The target was a bacterial Rieske domain-containing protein, with the sequence: MRQASVLPYLVLAGMGMLAMASSCRKPTTGGVPPVSVDISINVNNPAYADLAVTGGWLYLSGGSQGLIVYRSGPSDFVALDRHCTYQTANLCRVHVDSSQVIARDTTCCGSAFLITDGSLVQGPAALNLQRYSTSFNGTVLRIFN

The starting binder was an antibody Fv: VH: EVQLVESGGGLVQPGKSLKLSCEASGFDFDEVLMHWVRQAPGRGLESVAYINSDGDITKYADAVKGRFTVSRDNAKNLLFLQMNILKSEDTAMYYCARDYSADDYWGQGTMVTVSS VL: DIQMTQSPSSLPASLGDRVTINCQASQDIRLAVNWYQQKPGKAPKLLIYYTFFLADGVPSRFSGSGSGRDSSFTISSLESEDIGSYYCQQRYNGLATFGPGTKLEIK

Backbone model:
Amino acid sequence: MRQASVLPYLVLAGMGMLAMASSCRKPTTGGVPPVSVDISINVNNPAYADLAVTGGWLYLSGGSQGLIVYRSGPSDFVALDRHCTYQTANLCRVHVDSSQVIARDTTCCGSAFLITDGSLVQGPAALNLQRYSTSFNGTVLRIFN
Amino acid sequence: EVQLVESGGGLVQPGKSLKLSCEASGFDFDEVLMHWVRQAPGRGLESVAYINSDGDITKYADAVKGRFTVSRDNAKNLLFLQMNILKSEDTAMYYCARDYSADDYWGQGTMVTVSS
Amino acid sequence: DIQMTQSPSSLPASLGDRVTINCQASQDIRLAVNWYQQKPGKAPKLLIYYTFFLADGVPSRFSGSGSGRDSSFTISSLESEDIGSYYCQQRYNGLATFGPGTKLEIK
Repeated sequence: MRQASVLPYLVLAGMGMLAMASSCRKPTTGGVPPVSVDISINVNNPAYADLAVTGGWLYLSGGSQGLIVYRSGPSDFVALDRHCTYQTANLCRVHVDSSQVIARDTTCCGSAFLITDGSLVQGPAALNLQRYSTSFNGTVLRIFN
Repeated sequence: EVQLVESGGGLVQPGKSLKLSCEASGFDFDEVLMHWVRQAPGRGLESVAYINSDGDITKYADAVKGRFTVSRDNAKNLLFLQMNILKSEDTAMYYCARDYSADDYWGQGTMVTVSS
Repeated sequence: DIQMTQSPSSLPASLGDRVTINCQASQDIRLAVNWYQQKPGKAPKLLIYYTFFLADGVPSRFSGSGSGRDSSFTISSLESEDIGSYYCQQRYNGLATFGPGTKLEIK
């Protein structure tokens, strides 16, 4: 299981705080608590080396129950909340399994999701994982809502 | 190496009880979901029960609901199936299986025969 | 319960053939389909998980496809060790269920 250095939720490299203040987000319907996310990371930092190649992924702090960040292409990233979408008041967390592409909630309900886009593949959950916006300038990845 | 070893099968009369065990080794048992699956002689596979990693969420096939109970002892790496009020249609090879995406694994099974 | 059907029930084939087995669910199960191989007297072995992904150690001649209610399993070039029974399994919501199986034999 890959675990990057914890990037504090309030550590905003570059312009993250200003962008968050200018971008109001609608509350998430269906149960995952709305949490402000505005995180910037330099993908060349050795702490984030798993994001250096397409198909790489890592965990970050942030969101409701932590984040999965997945590099889907040379300039494309997916950022997902680890909060399982089944009975969200239980605060159950998904984990990327040995497949490196499936996140499972093995402690609560057994639901499964693709980390490539957050899509639900196995219930009892009925909703995809909460996804956050990303932007990438070739060096700095920003994850926000 | 991963191993799952079922035990506790045998010949038993209808209406009686039997408790199956499955001993796990070679992986972190307390992090994975577990299943019991059965196969009647000459028949296909049938899921029996499922239990989450903490042991507090279980599901059962309709045919065994109310008669079978799945449980686990994570400290001892054991999975159990308590089978009550056994019927002739419960005759089958019983497998325990871990649910771990790319690395699913099944034991060799233990045979349960319910016959008068 | 989600019911699974599977065709064909018996499949005689020659070495080197491309072999396809089909499975249909009673409702939309998205990608929640596994495929298992079972040799006589042995426990089932996982081949394909979540419709597309090869399990560890499974040769690349095996593949899966599908979505919604329909899924299929293909062996691109049949080898003698591929003889056995094949089962699809849905795991979409609740307790998993299996298809009735396909017996693959050399003709």

The site comprised strand residues, including Ile102, Arg104 and Ala112, and loops around Asp97–Ser99, Thr106–Cys109 and Leu120–Ala125. Numbering is sequential along each chain; binder residues are marked VH or VL, and unmarked residues belong to the target. All structures and binding outcomes were computed rather than measured. Each step edited the best design so far, called the template.

The first step changed VL tyrosine 50 to phenylalanine and VL tyrosine 92 to leucine, and predicted binding fell far below the template's. VL Tyr50 had rested against Ile102, Ala112 and Val121 while hydrogen-bonding to Gln122, and VL Tyr92 had paired backbones with Gly123. The variant could not be placed reliably, so the missing hydroxyl at VL position 50 remained only a possible cause.

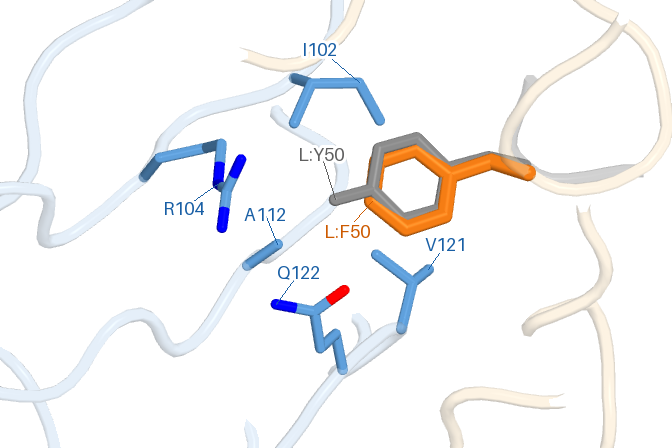
VL tyrosine 50 (gray) to phenylalanine (orange), with target residues Ile102, Ala112, Val121 and Gln122 in blue. Here and below, any dashes link polar atoms that lie close in one sampled model; some don't hold up in repeat predictions, and the text doesn't count them.

With VH leucine 33 changed to isoleucine and VL arginine 91 to glutamine, the modelled interaction was reinforced. VH Ile33 preserved the contact with Thr106. VL Arg91 had stood near the similarly positive Arg104, whereas the neutral glutamine lay against Gln122 and hydrogen-bonded to it. Relief of repulsion was a plausible contribution, although neither edit was tested alone. Both entered the template.

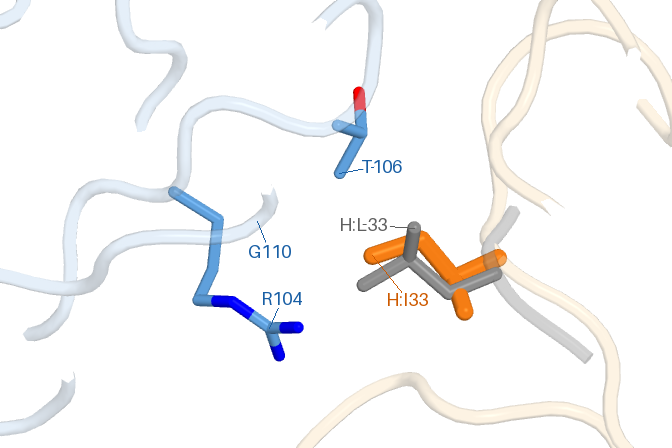
VH leucine 33 to isoleucine, beside Arg104, Thr106 and Gly110.

For VL tyrosine 50 to methionine with VL tyrosine 92 to aspartate, the affinity prediction was a steep decline from the template. Methionine still touched Val121 and Gln122, but lost the tyrosine's packing with Ile102 and Ala112 and its hydrogen bonds, which in this template reached Arg104 and Gln122. VL Asp92 bonded to the Gly123 backbone without the former ring's packing, and VH Ser101 lost its bond to Asp97. Neither edit was kept.

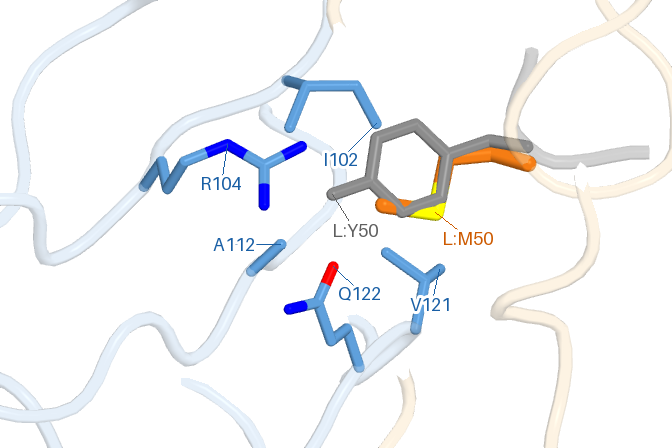
VL tyrosine 50 to methionine, among Ile102, Arg104, Ala112, Val121 and Gln122.

After VL glutamine 91 was changed to threonine and VL tyrosine 92 to aspartate, the modelled interface was plausibly less stable. Hydrogen bonding to Gln122 and Gly123 persisted, but both smaller residues gave up packing there. VL Leu31 gained a backbone bond to Val121, apparently too little to offset this and the loss of the VH Ser101 bond to Asp97. The template stood.

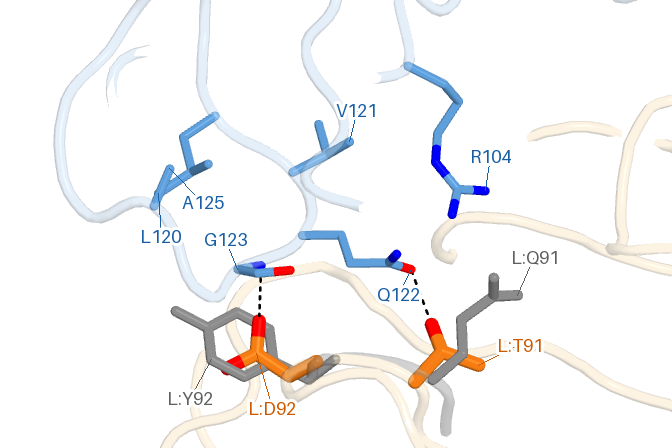
VL glutamine 91 to threonine and VL tyrosine 92 to aspartate, near Arg104, Gln122 and Gly123.

The variant combining VH serine 53 to aspartate and VH tyrosine 100 to aspartate was predicted to outperform the template in binding. Where serine had bonded to the backbone of Thr106 and Thr107, VH Asp53 engaged their side chains and nestled against both. VH Asp100 added hydrogen bonds to Ser98, despite exchanging the tyrosine's packing against Asp97 for a like-charge approach. Carboxylates accept hydrogen bonds readily from hydroxyls, which may explain why the pair suited these loops. VL Ala32 also gained a backbone bond to Val121. Both edits were retained.

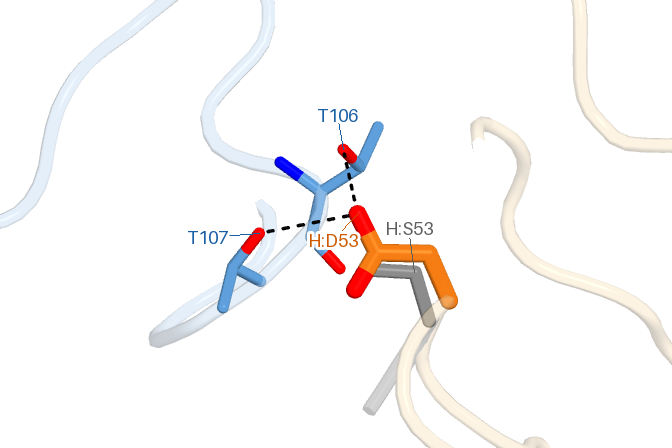
VH serine 53 to aspartate, beside Thr106 and Thr107.

Changing VL arginine 30 to lysine and VL tyrosine 92 to aspartate strengthened the predicted interaction. Arginine had contacted only Val121, whereas lysine lay along Leu120 through Gly123. VL Asp92 bonded to the Gly123 backbone but surrendered packing against Gln122 and Gly123. Since this aspartate had appeared in rejected variants, its value may have depended on its partner edit, with lysine covering the vacated surface. Both were carried forward.

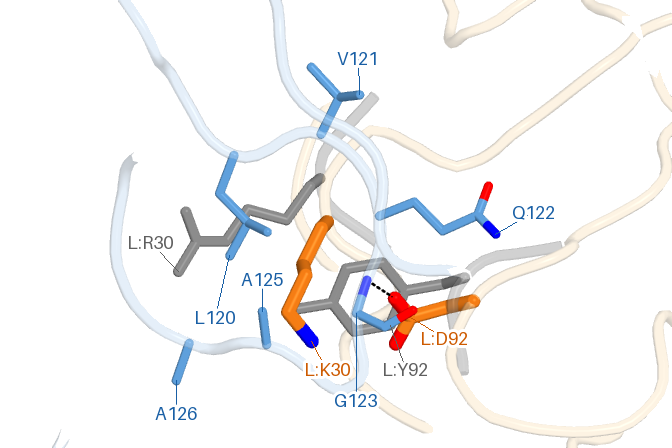
VL arginine 30 to lysine and VL tyrosine 92 to aspartate, along Leu120–Gly123.

With VH asparagine 52 changed to tyrosine and VL lysine 30 to proline, computed affinity dropped sharply. The tyrosine exchanged a bond to the Thr107 backbone for packing across Thr106–Cys109 and bonds to the backbone of Cys109 and Gly110. Proline, however, reached only Val121, and the binder shifted on the target. The new contacts apparently could not compensate, and the pair was discarded.

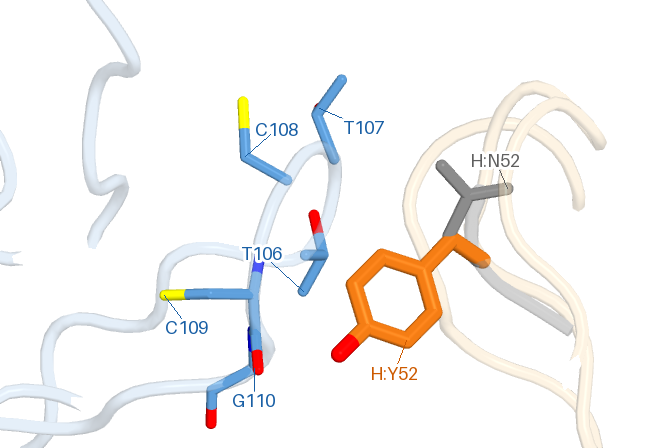
VH asparagine 52 to tyrosine near Thr106–Gly110, with the old binder superposed on the new pose.

The next step took VL alanine 32 to methionine and VL asparagine 93 to lysine, leaving an interface predicted to be far less stable. The alanine had sat against Gln122 while pairing backbones with Val121, and the asparagine had touched Pro124. Longer side chains may have crowded this loop, but no dependable structure emerged to support that reading. The template was unchanged.

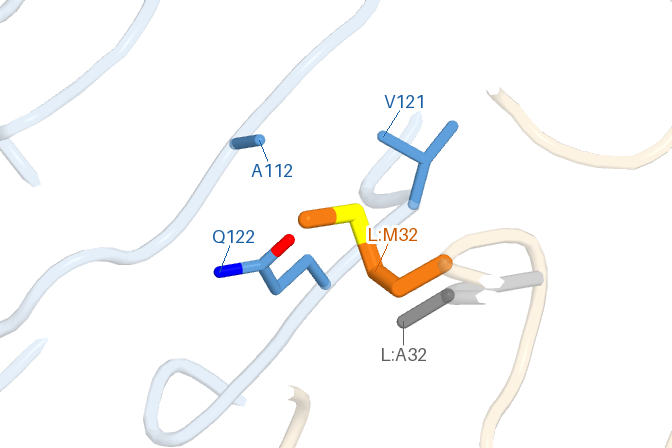
VL alanine 32 to methionine near Ala112, Val121 and Gln122, with the variant superposed on the earlier pose.

Editing VH glutamate 31 to tyrosine and VL tyrosine 50 to arginine gave a variant that greatly underperformed the template in predicted binding. VH Glu31 had only grazed His95 and Thr106, whereas VL Tyr50 had been extensively engaged. Arginine would plausibly suit a hydrophobic patch beside Arg104 poorly, although the variant's placement was uncertain. Both edits were dropped.

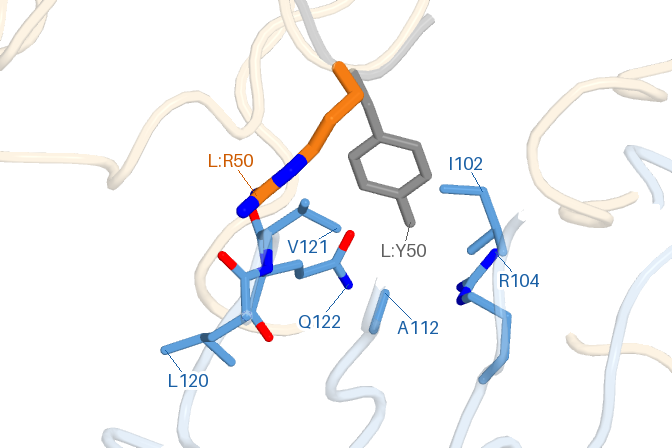
VL tyrosine 50 to arginine near Ile102, Arg104 and Gln122, with the variant superposed on the earlier pose.

When VL leucine 31 was changed to phenylalanine and VL tyrosine 50 to asparagine, the computed interaction was undermined. VL Phe31 reproduced the leucine's contacts with Val121. VL Asn50 still bonded to Gln122 but lost the ring's packing and the Arg104 bond, suggesting that polarity alone was insufficient. VL Gln91 also lost a bond to Gln122, and VL Asn93 left Pro124. Neither edit was adopted.

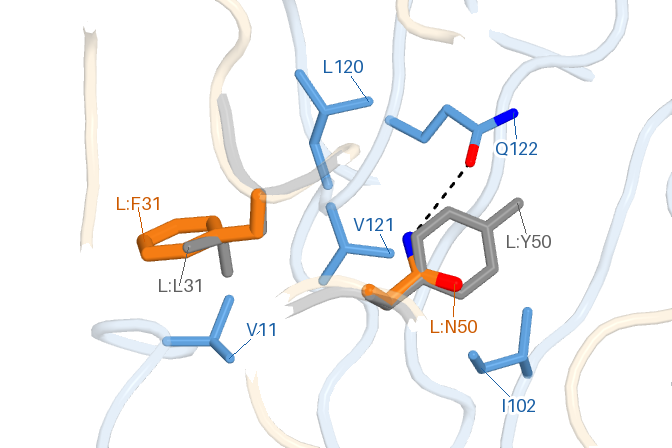
VL leucine 31 to phenylalanine and VL tyrosine 50 to asparagine near Ile102, Val121 and Gln122, with the old binder superposed on the new pose.

For VH aspartate 100 to tyrosine with VL tyrosine 49 to leucine, expected affinity declined greatly. Neither new residue held a lasting contact, so the aspartate's bonds to Ser98 and the framework tyrosine's packing against Ser99 disappeared, as did the VH Ser101 bond to Asp97. Because VH Tyr100 had contacted this loop earlier, its disengagement may have reflected the combination. The template remained.

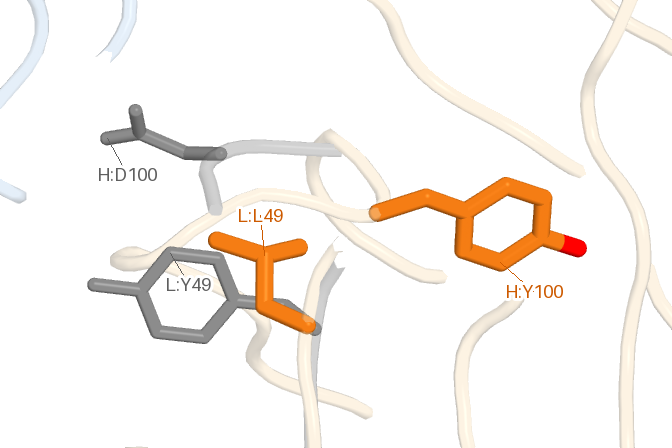
VH aspartate 100 to tyrosine and VL tyrosine 49 to leucine, with the old binder superposed on the new pose and no target residue near enough to draw.

Changing VH aspartate 53 to threonine and VL lysine 30 to glycine left the computed interface plausibly less stable. Threonine held Thr106 but not Thr107, and glycine offered no side chain to lay along Leu120–Gly123. VL Leu31 and VL Ala32 also lost their backbone bonds to Val121, perhaps through greater loop flexibility. The edits were set aside.

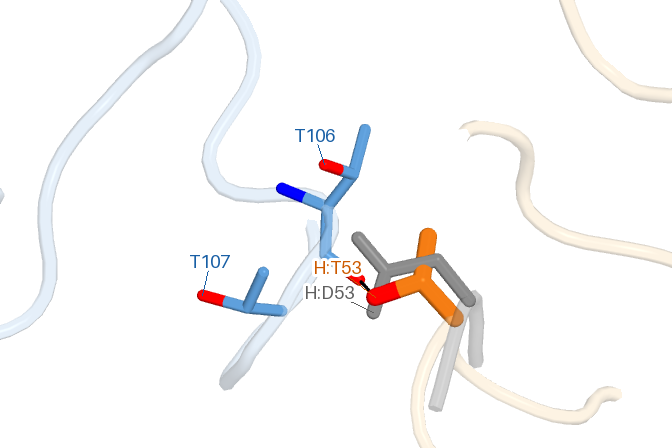
VH aspartate 53 to threonine, beside Thr106 and Thr107.

The variant with VH asparagine 52 to leucine and VH isoleucine 57 to leucine roughly matched the template in predicted binding. VH Leu52 traded the Thr107 backbone bond for packing against Cys108 and Cys109, while VH Leu57 merely brushed Cys108, where isoleucine had packed. VL Lys30 lost contact with Gly123. Gains and losses apparently balanced, and the template was kept.

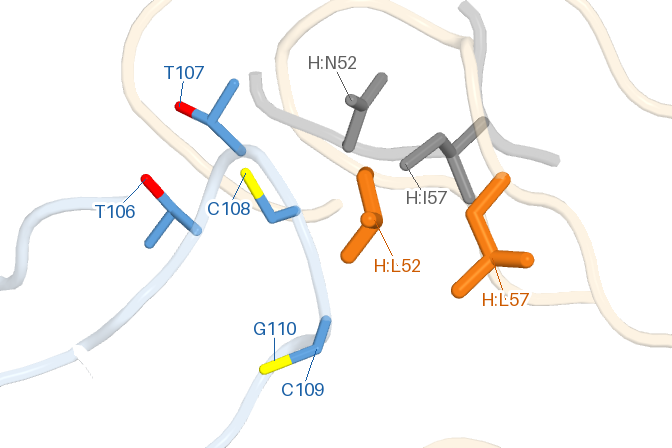
VH asparagine 52 to leucine and VH isoleucine 57 to leucine, along Thr106–Gly110.

With VH aspartate 56 changed to asparagine and VH serine 101 to glycine, the predicted interaction was weakened. VH position 56 stayed at the fringe of Thr107, and glycine bonded to Asp97 through its backbone in place of the serine hydroxyl. VH Ala102 left Ser99 and VL Tyr50 lost its Arg104 bond, suggesting a disturbance beyond the edited positions. Neither edit was retained.

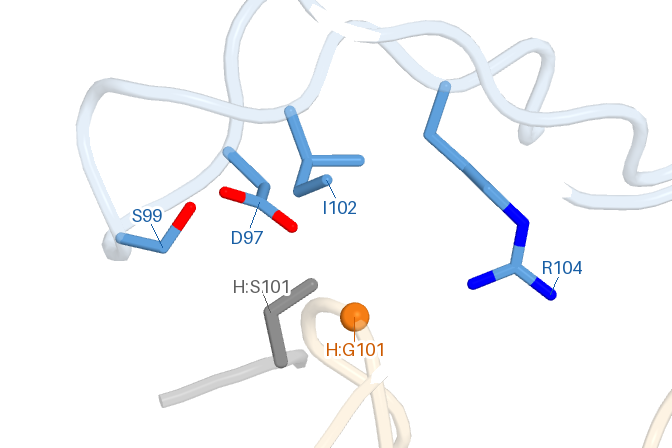
VH serine 101 to glycine, near Asp97, Ser99, Ile102 and Arg104.

The best design overall came from the sixth step and carried VH Ile33, Asp53 and Asp100 with VL Lys30, Gln91 and Asp92. Its interface was confidently modelled, and its predicted binding far exceeded the starting binder's. Its sequence was: VH: EVQLVESGGGLVQPGKSLKLSCEASGFDFDEVIMHWVRQAPGRGLESVAYINDDGDITKYADAVKGRFTVSRDNAKNLLFLQMNILKSEDTAMYYCARDDSADDYWGQGTMVTVSS VL: DIQMTQSPSSLPASLGDRVTINCQASQDIKLAVNWYQQKPGKAPKLLIYYTFFLADGVPSRFSGSGSGRDSSFTISSLESEDIGSYYCQQQDNGLATFGPGTKLEIK

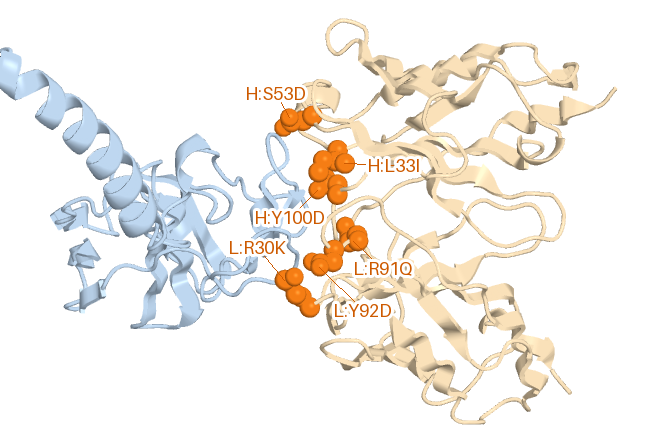
The final complex, with the target pale blue, the binder pale orange and side chains differing from the start as orange spheres.

Taken together, the predictions favored tyrosine at VL position 50, offering a ring to Ile102, Ala112 and Val121 and a hydroxyl to Arg104 and Gln122; every variant replacing it fared worse. Near Arg104, they favored the salt-bridging VH Asp99 and a neutral VL Gln91. Aspartates at VH positions 53 and 100 suited the hydroxyl-bearing loops, with VH Ser101 and VL Tyr49 holding Asp97 and Ser99. Along Leu120–Gly123, the preferred arrangement was an extended VL Lys30, accompanied by VL Asp92, with backbone pairing through VL Leu31 and a small VL Ala32. VH positions 52 and 57 tolerated leucines. Because edits came in pairs, these preferences remained inferences, as did the features to avoid: positive charge beside Arg104, proline or glycine at VL position 30, glycine at VH position 101, bulk at VL position 32 and a large aromatic at VH position 52.